Our target was an OB-fold nucleic acid binding protein of the tRNA/helicase type from Methanohalobium, or possibly one domain of it.

Target sequence: MAFSLALISYSLFSIDDESGYVVGNVTAVNEKGDKFAVTIEDAEGYYEDEIGNQAGFGVENFTIVETEIVMGKKLKVTYTEIDGKVSAIRIEKYGN

Starting nanobody: QVQLVESGGGLVQPGGSLRLSCAASGFTISSYRMGWYRQAPGKQRELVARFRGSGRINYADSVKGRFTISGDNAKNTVYLQMNSLKPEDTAVYYCNARSRNPDSLFSFEVYWGQGTQVTVSS

A model of the two together, with the target as the first chain:
């Protein structure tokens, strides 16, 4: 039985899914604006061994977007993985 | 074909010990982030123990000091040594493997075993 999205969204902050953060500059944004990638400069969680590689995130209805997602901007992305899908929980400007 | 097979579950008295095994096939465990989760009836699945990068290990607070996760690359098997078992540890225990999906930046490859039952009761 697949989990309902509503129940899964309330558990996004539990430790039963992979979560963490990534800091990096935006290197791609899709035309719809609901997917983007960064080059990993700093990370906690799965990506902490992935400095210099790319990380991609989905922007979902539950994502807290605190800054624009544009090419070259350095962001802090708090993320989670649900059933294989990697989604942003919160997107912040990194630094001032 | 990727497969994770858990074994070693059973009925044990409080204070007892069990060792769970997770035999992996179709991939090399050193290439994945391996972990153990558990699910008691009526509850959400929760993390028990997992490897993070560079050999770091996360344990749930409720099992720290009692449970130990380890791996044997030669046998392609991950273990969970469970000591000082309590009735609250009663659950189905699942092995999990997680890695980057080579075909998509937006997903992980995630595999789950079928689970093994652990029952702690007098």
């Amino acid at each position: 039985m697949a989990f309902s999205l509503a129940l899964i969204s309330y558990s996004l902050f539990s430790i039963d899914d992979e979560s963490g953060y990534v800091v990096g500059n935006v290197t791609a944004v899709n035309e719809k604006g609901d997917k983007f990638a960064v080059t990993i400069e700093d990370a906690e969680g799965y990506y902490e061994d992935e400095i210099g590689n790319q990380a991609g995130f989905g922007v979902e209805n539950f994502t807290i977007v605190e800054t624009e997602i544009v090419m070259g901007k350095k962001l802090k992305v708090t993320y989670t993985e649900i059933d294989g899908k990697v989604s942003a929980i919160r997107i912040e400007k990194y630094g001032n | 074909q990727v497969q994770l097979v858990e074994s070693g579950g059973g009925l044990v008295q409080p204070g007892g010990s069990l060792r769970l095994s997770c035999a992996a096939s179709g991939f090399t465990i050193s290439s994945y982030r391996m972990g153990w989760y558990r699910q008691a009836p009526g509850k959400q699945r929760e993390l028990v123990a997992r490897f993070r990068g560079s050999g770091r290990i996360n344990y749930a607070d409720s099992v720290k000091g009692r449970f130990t996760i380890s791996g044997d690359n030669a046998k392609n098997t991950v273990y969970l040594q469970m000591n000082s078992l309590k009735p609250e540890d009663t659950a189905v225990y699942y092995c999990n493997a997680r890695s980057r999906n080579p075909d998509s930046l937006f997903s992980f490859e995630v595999y789950w075993g079928q689970g093994t039952q652990v029952t702690v009761s007098s």

Residues were numbered sequentially along each chain, without an antibody scheme. The site on the target centred on a loop carrying two aromatic residues, Tyr46 and Tyr47, and three acids, Glu48, Asp49 and Glu50. Beside it lay the strand from Asn53 to Gly58 and a patch formed by Glu81, Gly84, Lys85 and Val86.

The nanobody met the acids with arginines from all three of its binding loops, the CDRs, while CDR3 laid hydrophobic side chains against the strands. Each mutant was made from the best design so far, the current lead, and compared with it. All structures and outcomes were computed predictions, and none was measured.

## Mutant 1: Arg100Tyr/Phe106Met

With Arg100Tyr/Phe106Met in CDR3, predicted target engagement was reduced relative to the starting design. Arg100 had packed against the target's Tyr46 and Tyr47, paired with its Glu50 and hydrogen-bonded to its Gln54 backbone. Phe106 had rested on target Lys35, Gly56 and Phe57. The mutant could not be placed reliably, and the two swaps could not be judged separately.

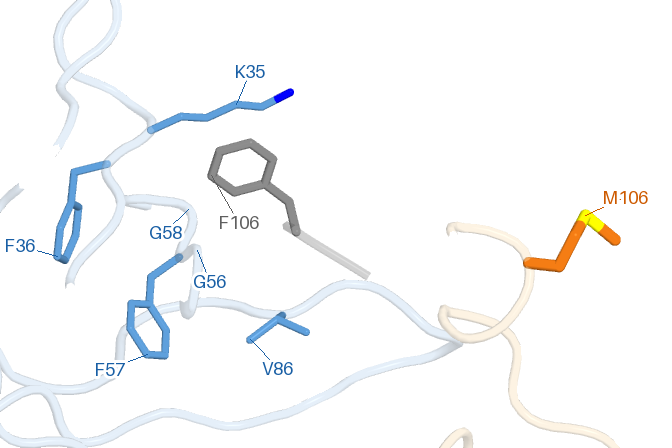
Phe106Met overlaid on the earlier pose near target Lys35, Gly56 and Phe57, with the old side chain gray, the new one orange and target residues blue. These views use one predicted model apiece and draw its polar contacts as dashes; only those that persist from model to model count as bonds in the text.

## Mutant 2: Arg52Lys/Leu105Gln

When Arg52Lys/Leu105Gln was made, modelled recognition of the target deteriorated sharply. Arg52 in CDR2 had formed a salt bridge with target Glu48, and Leu105 in CDR3 had leaned on target Gln54. No dependable pose emerged. Lysine kept the charge, so its shorter reach or glutamine's polarity may have been responsible.

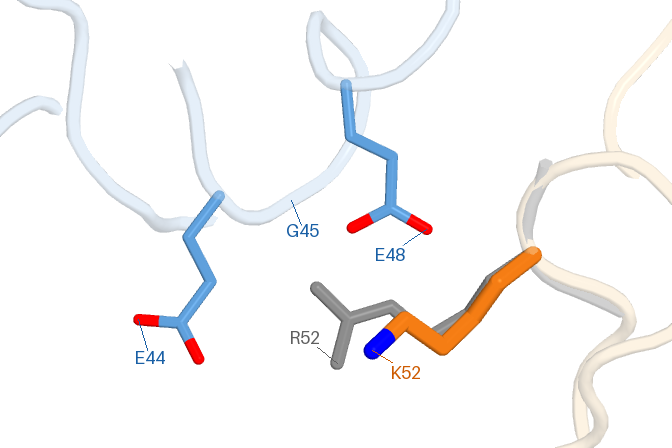
Arg52Lys overlaid on the earlier pose, with target Glu44, Gly45 and Glu48.

## Mutant 3: Phe106Ile

Here Phe106Ile lowered predicted binding and left the pose uncertain. Isoleucine is also hydrophobic, but it is smaller and branches near the backbone. The flat ring had presumably fitted the surface around target Gly56 and Phe57 in a way that hydrophobicity alone could not replace.

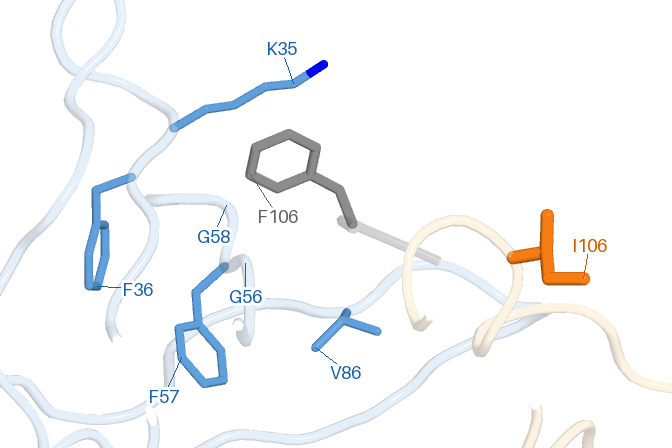
Phe106Ile overlaid on the earlier pose, with target Lys35, Gly56, Phe57 and Val86.

## Mutant 4: Arg98Glu

Arg98Glu was estimated to diminish binding greatly. This CDR3 arginine had lain against target Glu18 and formed a salt bridge with target Glu81. No trustworthy complex was obtained, but placing a negative charge beside two acids probably turned attraction into repulsion.

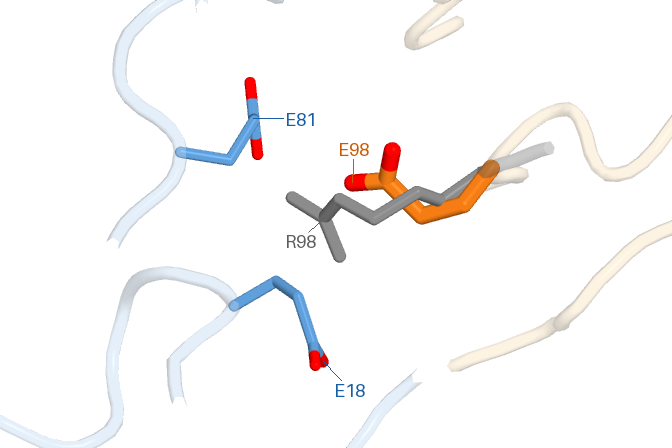
Arg98Glu overlaid on the earlier pose, with target Glu18 and Glu81.

## Mutant 5: Gly53Tyr/Ser54Tyr

Gly53Tyr/Ser54Tyr was predicted to be a setback. In CDR2, Gly53 had only grazed the target's Glu48 and Asp49, while Ser54 had hydrogen-bonded to that aspartate. Two bulky rings may have crowded the acidic loop, though their placement remained unresolved.

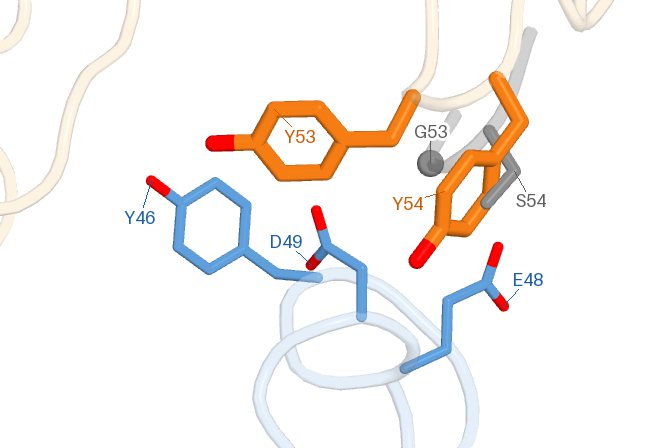
Gly53Tyr/Ser54Tyr beside target Tyr46, Glu48 and Asp49.

## Mutant 6: Ser54Asn/Phe108Tyr

The expected effect of Ser54Asn/Phe108Tyr on affinity was strongly detrimental. Ser54 had bonded to target Asp49, and Phe108 in CDR3 had nestled among target Glu18, Tyr46, Tyr47, Glu81 and Val86. An added hydroxyl might have fitted poorly there, but without a settled pose the asparagine was equally suspect.

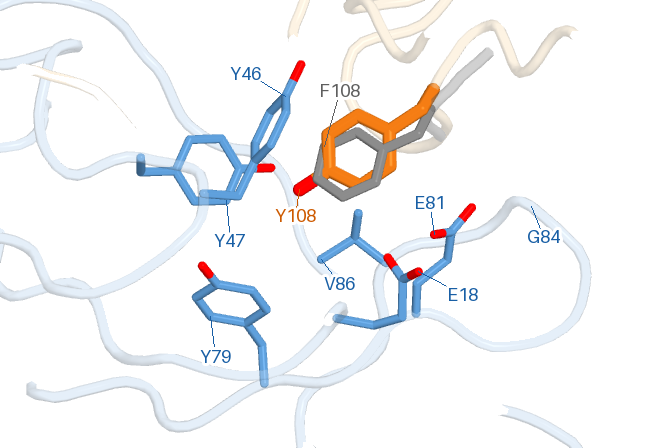
Phe108Tyr among target Tyr46, Tyr47, Glu81 and Val86.

## Mutant 7: Arg100Pro/Phe106Tyr

With Arg100Pro/Phe106Tyr, computed engagement fell far below that of the current lead, and no clear pose was found. Proline could not reproduce arginine's salt bridge to target Glu50 and may have distorted CDR3. Tyrosine kept the ring that had covered target Gly56, but the cost of its hydroxyl was unknown.

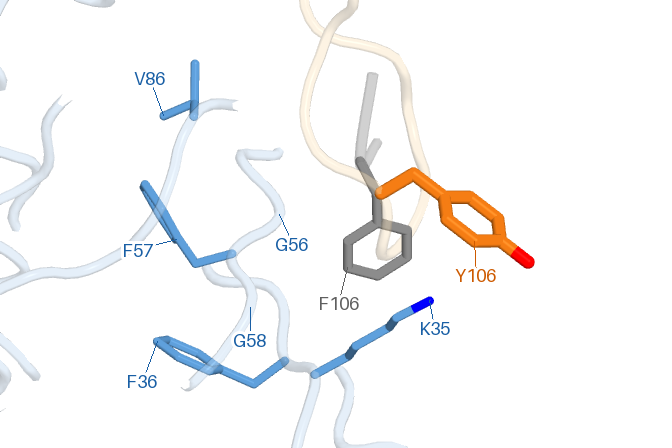
Phe106Tyr beside target Lys35, Gly56 and Phe57.

## Mutant 8: Arg50Gly/Arg98Asn

Once Arg50Gly/Arg98Asn was made, predicted recognition deteriorated. Arg50 in CDR2 had paired with target Glu18, and Arg98 with target Glu81. The new contacts were uncertain, but removing two positive charges plausibly weakened the pull toward this acidic surface. The starting design remained the current lead.

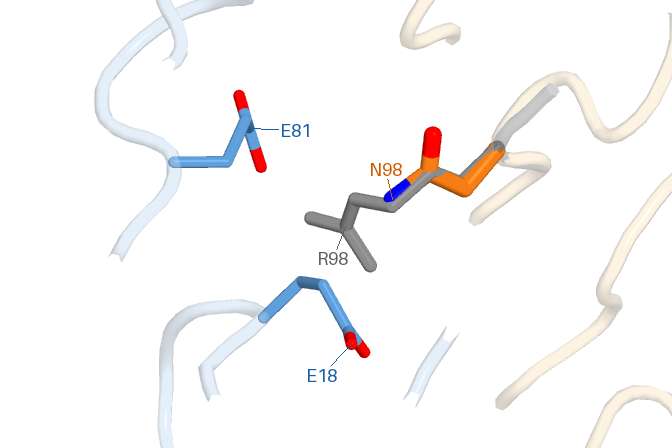
Arg98Asn overlaid on the earlier pose, with target Glu18 and Glu81.

## Mutant 9: Arg98Tyr/Ser107Tyr

Here Arg98Tyr/Ser107Tyr raised predicted binding, and both swaps were carried forward. Tyr98 gave up the salt bridge to target Glu81 and settled against target Tyr46. Ser107 had scarcely reached the target, whereas Tyr107 lay on its Gly84 and Lys85.

The nanobody also shifted. Its Arg50 now paired with target Glu48, and its Arg52 gained a hydrogen bond to that residue's backbone and a salt bridge to target Asp49. In exchange, Arg33 in CDR1 left target Tyr46, and Ser54 lost its backbone bond to target Asp49. The new aromatic packing and closer hold on the acidic loop probably outweighed those losses, though neither swap could be credited alone.

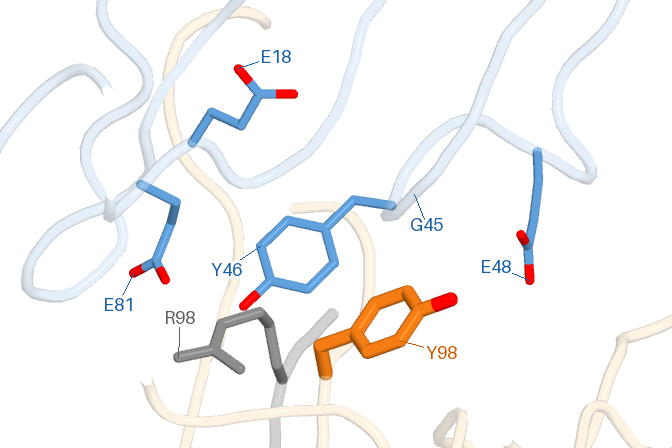
Arg98Tyr with target Glu18, Tyr46, Glu48 and Glu81.

## Mutant 10: Arg50Thr/Gly53Leu

Arg50Thr/Gly53Leu was estimated to diminish binding. Short, neutral Thr50 only brushed target Glu48, and Leu53 did not keep glycine's backbone hydrogen bond to target Asp49. The binder's Arg52 lost its grip on Glu48 too, suggesting that these CDR2 contacts depended on one another.

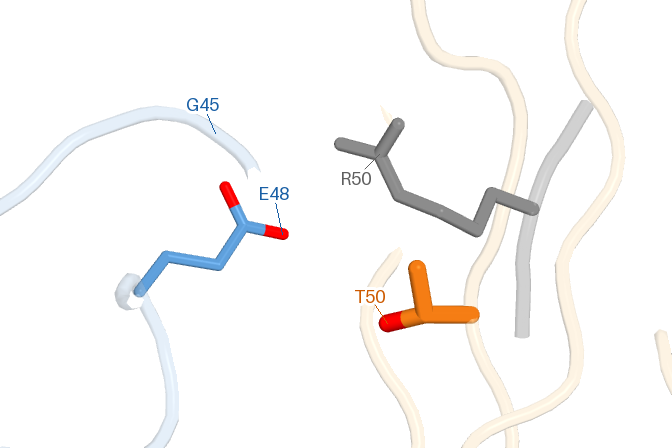
Arg50Thr beside target Gly45 and Glu48.

## Mutant 11: Arg100Tyr/Phe108Lys

Arg100Tyr/Phe108Lys was likely a major setback, and modelling gave no firm pose. One swap removed the charge that had paired with target Glu50. The other put a charge where phenylalanine had packed against target Tyr46, Tyr47 and Val86. Either mismatch could have explained the loss.

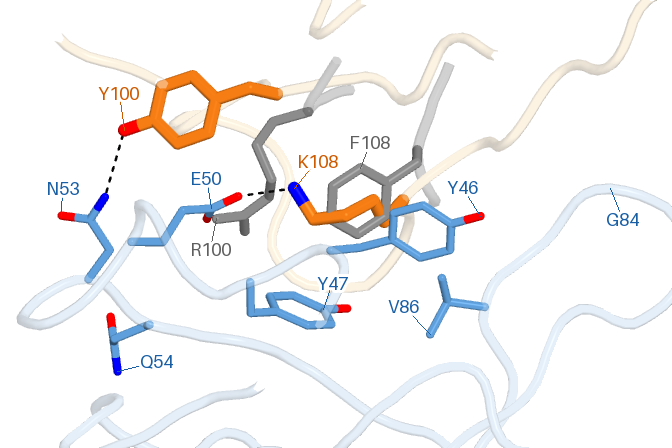
Arg100Tyr/Phe108Lys with target Tyr46, Tyr47, Glu50 and Val86.

## Mutant 12: Arg50Lys

The predicted effect of Arg50Lys on affinity was beneficial, and this mutant became the current lead. Lysine formed a salt bridge with target Glu48, just as arginine had. The contacts did not explain the gain, but they showed that a smaller charged group could serve the same acid.

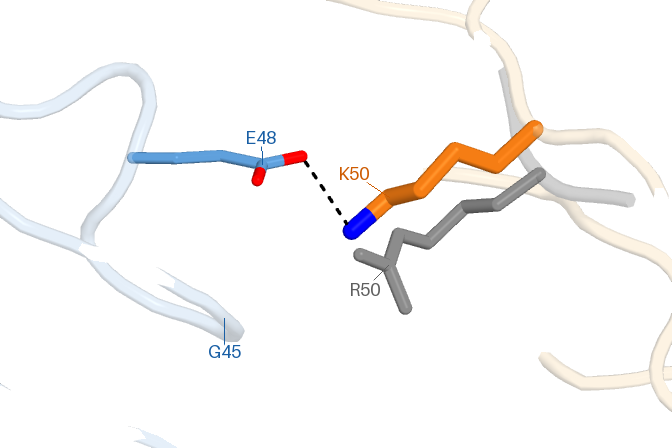
Arg50Lys beside target Gly45 and Glu48.

## Mutant 13: Val110Asn

With Val110Asn, modelled engagement was greatly reduced. This CDR3 valine had packed against target Tyr46 and Glu81, whereas asparagine made only glancing contact with target Ile15. The nanobody moved, and although its Arg33 found new partners, its Lys50 lost the salt bridge to target Glu48. A small nonpolar side chain here seemed to help hold the pose.

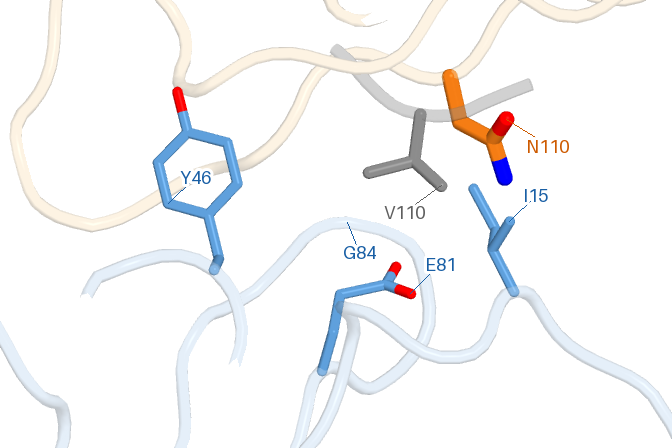
Val110Asn with target Ile15, Tyr46 and Glu81.

## Mutant 14: Arg100Glu/Tyr107Asn

When Arg100Glu/Tyr107Asn was made, predicted recognition deteriorated badly, with no reliable arrangement of the two chains. Glutamate probably repelled target Glu50, the arginine's former partner, while asparagine lacked the broad ring that had covered target Gly84 and Lys85. Their separate shares were unknown.

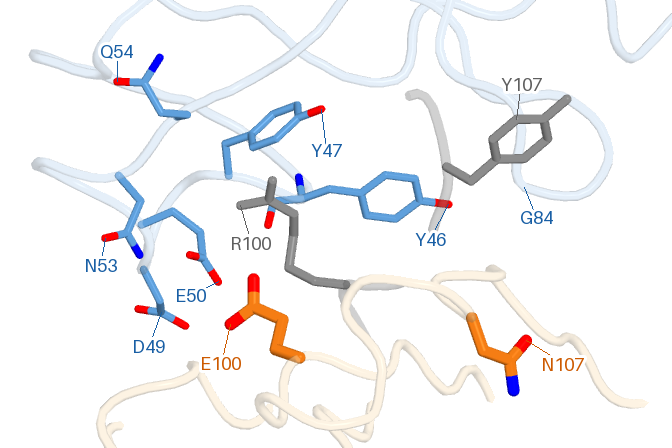
Arg100Glu/Tyr107Asn overlaid on the earlier pose, with target Tyr47, Glu50, Gln54 and Gly84.

## Mutant 15: Tyr98Met/Val110Lys

Here Tyr98Met/Val110Lys lowered computed binding. Locally the chemistry looked reasonable: Met98 still touched target Tyr46, and Lys110 gained a salt bridge to target Glu81 and a hydrogen bond to the target's Asp16 backbone. But the pose shifted, the binder's Lys50 traded target Glu48 for Glu18, and its Arg52 lost the bridge to target Asp49. The new pairings apparently did not repay a looser hold on the acidic loop.

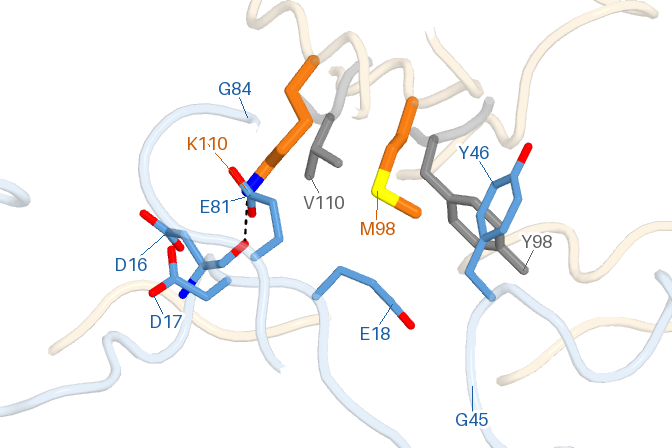
Tyr98Met/Val110Lys with target Asp16, Glu18, Tyr46 and Glu81.

## Mutant 16: Gly53Lys/Phe108Ile

Gly53Lys/Phe108Ile was estimated to boost binding, and both swaps joined the current lead. Lys53 kept the backbone hydrogen bond to target Asp49 and added packing against it, bringing positive charge near the acids without a salt bridge. Ile108 preserved the contacts with target Tyr46, Tyr47 and Val86, and the backbone bond to target Gly84. Either swap, or both, could have supplied the gain.

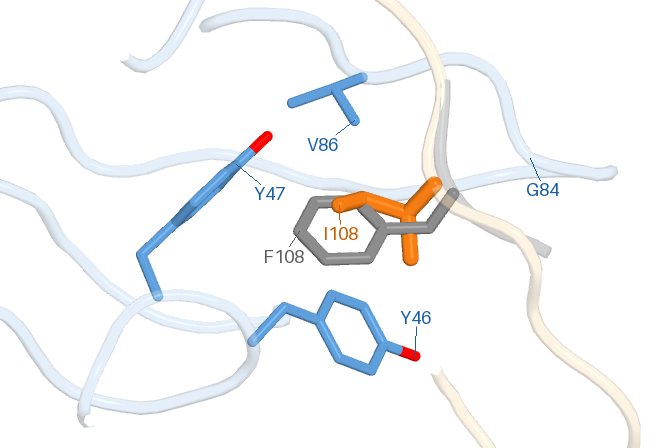
Phe108Ile among target Tyr46, Tyr47, Gly84 and Val86.

## Mutant 17: Arg52Leu/Val110Asn

Arg52Leu/Val110Asn was predicted to be a step backward. Leu52 still touched target Glu48 and Asp49 but lost both salt bridges and a hydrogen bond. This time Asn110 stayed against target Tyr46 and Glu81 and hydrogen-bonded to both, while the binder's Ile108 slipped off target Tyr47. New polar contacts, including one between binder Arg33 and target Glu50, seemingly failed to compensate.

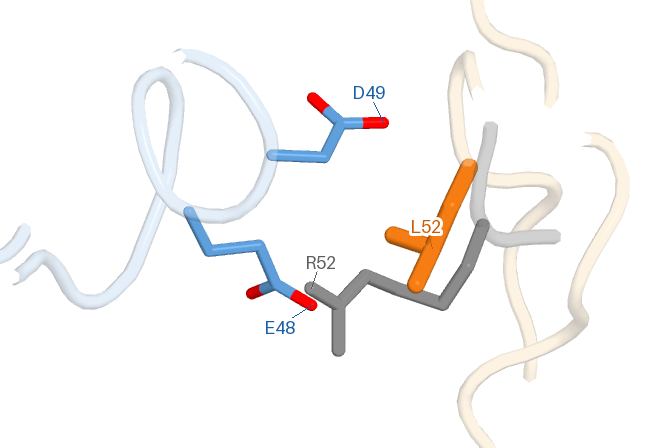
Arg52Leu beside target Glu48 and Asp49.

## Mutant 18: Phe106Ser

The expected effect of Phe106Ser on affinity was severely detrimental. Packing against target Lys35, Gly56 and Phe57 vanished, as did the backbone bond to target Val86, leaving serine against target Ala55. As the pose shifted, the binder's Arg100, Leu105 and Tyr107 each lost packing too. The ring appeared to anchor much of CDR3.

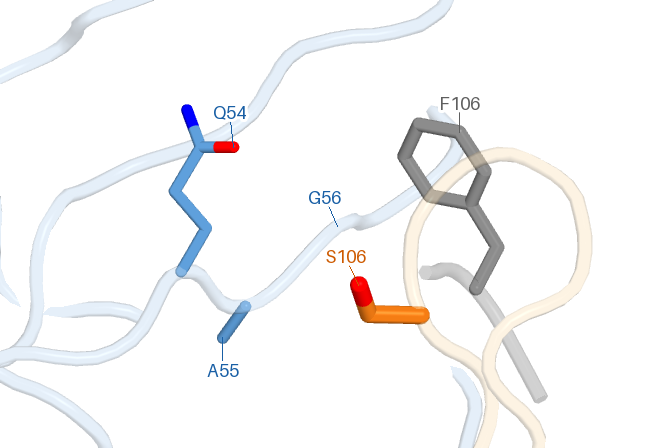
Phe106Ser with the old binder overlaid on the new pose, beside target Gln54, Ala55 and Gly56.

## Mutant 19: Ile108Met

With Ile108Met, predicted engagement was comparable to that of the current lead, so isoleucine stayed. Methionine touched the same target residues, Tyr46, Tyr47 and Val86, and kept the backbone bond to target Gly84. This patch seemed to accept several nonpolar shapes.

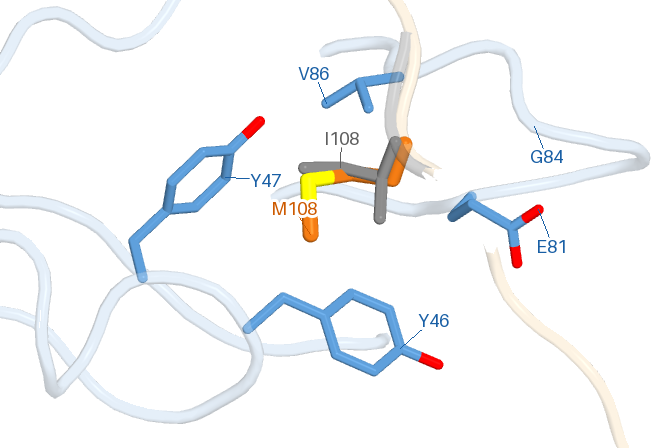
Ile108Met among target Tyr46, Tyr47, Gly84 and Val86.

## The design and its target

The best design overall was mutant 16, carrying Arg50Lys/Gly53Lys/Arg98Tyr/Ser107Tyr/Phe108Ile. It was predicted to bind far better than the starting nanobody, with a confidently modelled interface.

Final sequence: QVQLVESGGGLVQPGGSLRLSCAASGFTISSYRMGWYRQAPGKQRELVAKFRKSGRINYADSVKGRFTISGDNAKNTVYLQMNSLKPEDTAVYYCNAYSRNPDSLFYIEVYWGQGTQVTVSS

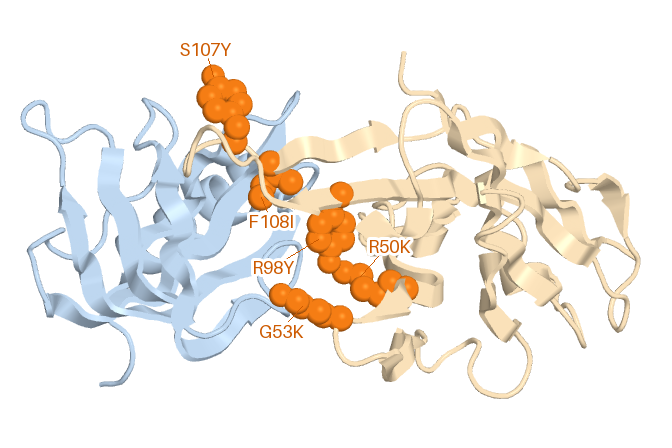
The whole final complex, with the target pale blue, the binder pale orange and side chains that differ from the start as orange spheres.

The predictions favored a binder that met the target's acidic loop with positive charge: Lys50 against Glu48, Arg52 against Glu48 and Asp49, Arg33 and Lys53 beside Asp49, and Arg100 against Glu50. At binder position 50, lysine did better than arginine.

They also favored a hydrophobic CDR3, fastened by backbone hydrogen bonds from Leu105, Phe106 and Ile108 to target Gly56, Val86 and Gly84. Single swaps made the clearest case for phenylalanine at binder position 106 and valine at 110. Position 108 accepted phenylalanine, isoleucine or methionine, and tyrosines at 98 and 107 helped as a pair.

The changes to avoid, by these predictions, were smaller side chains at binder position 106, polar ones at 110 and an acid at 98. Paired swaps also cautioned against removing positive charge at 50, 52 or 100, and against gaining a salt bridge elsewhere at the expense of the hold on the target's Glu48 and Asp49.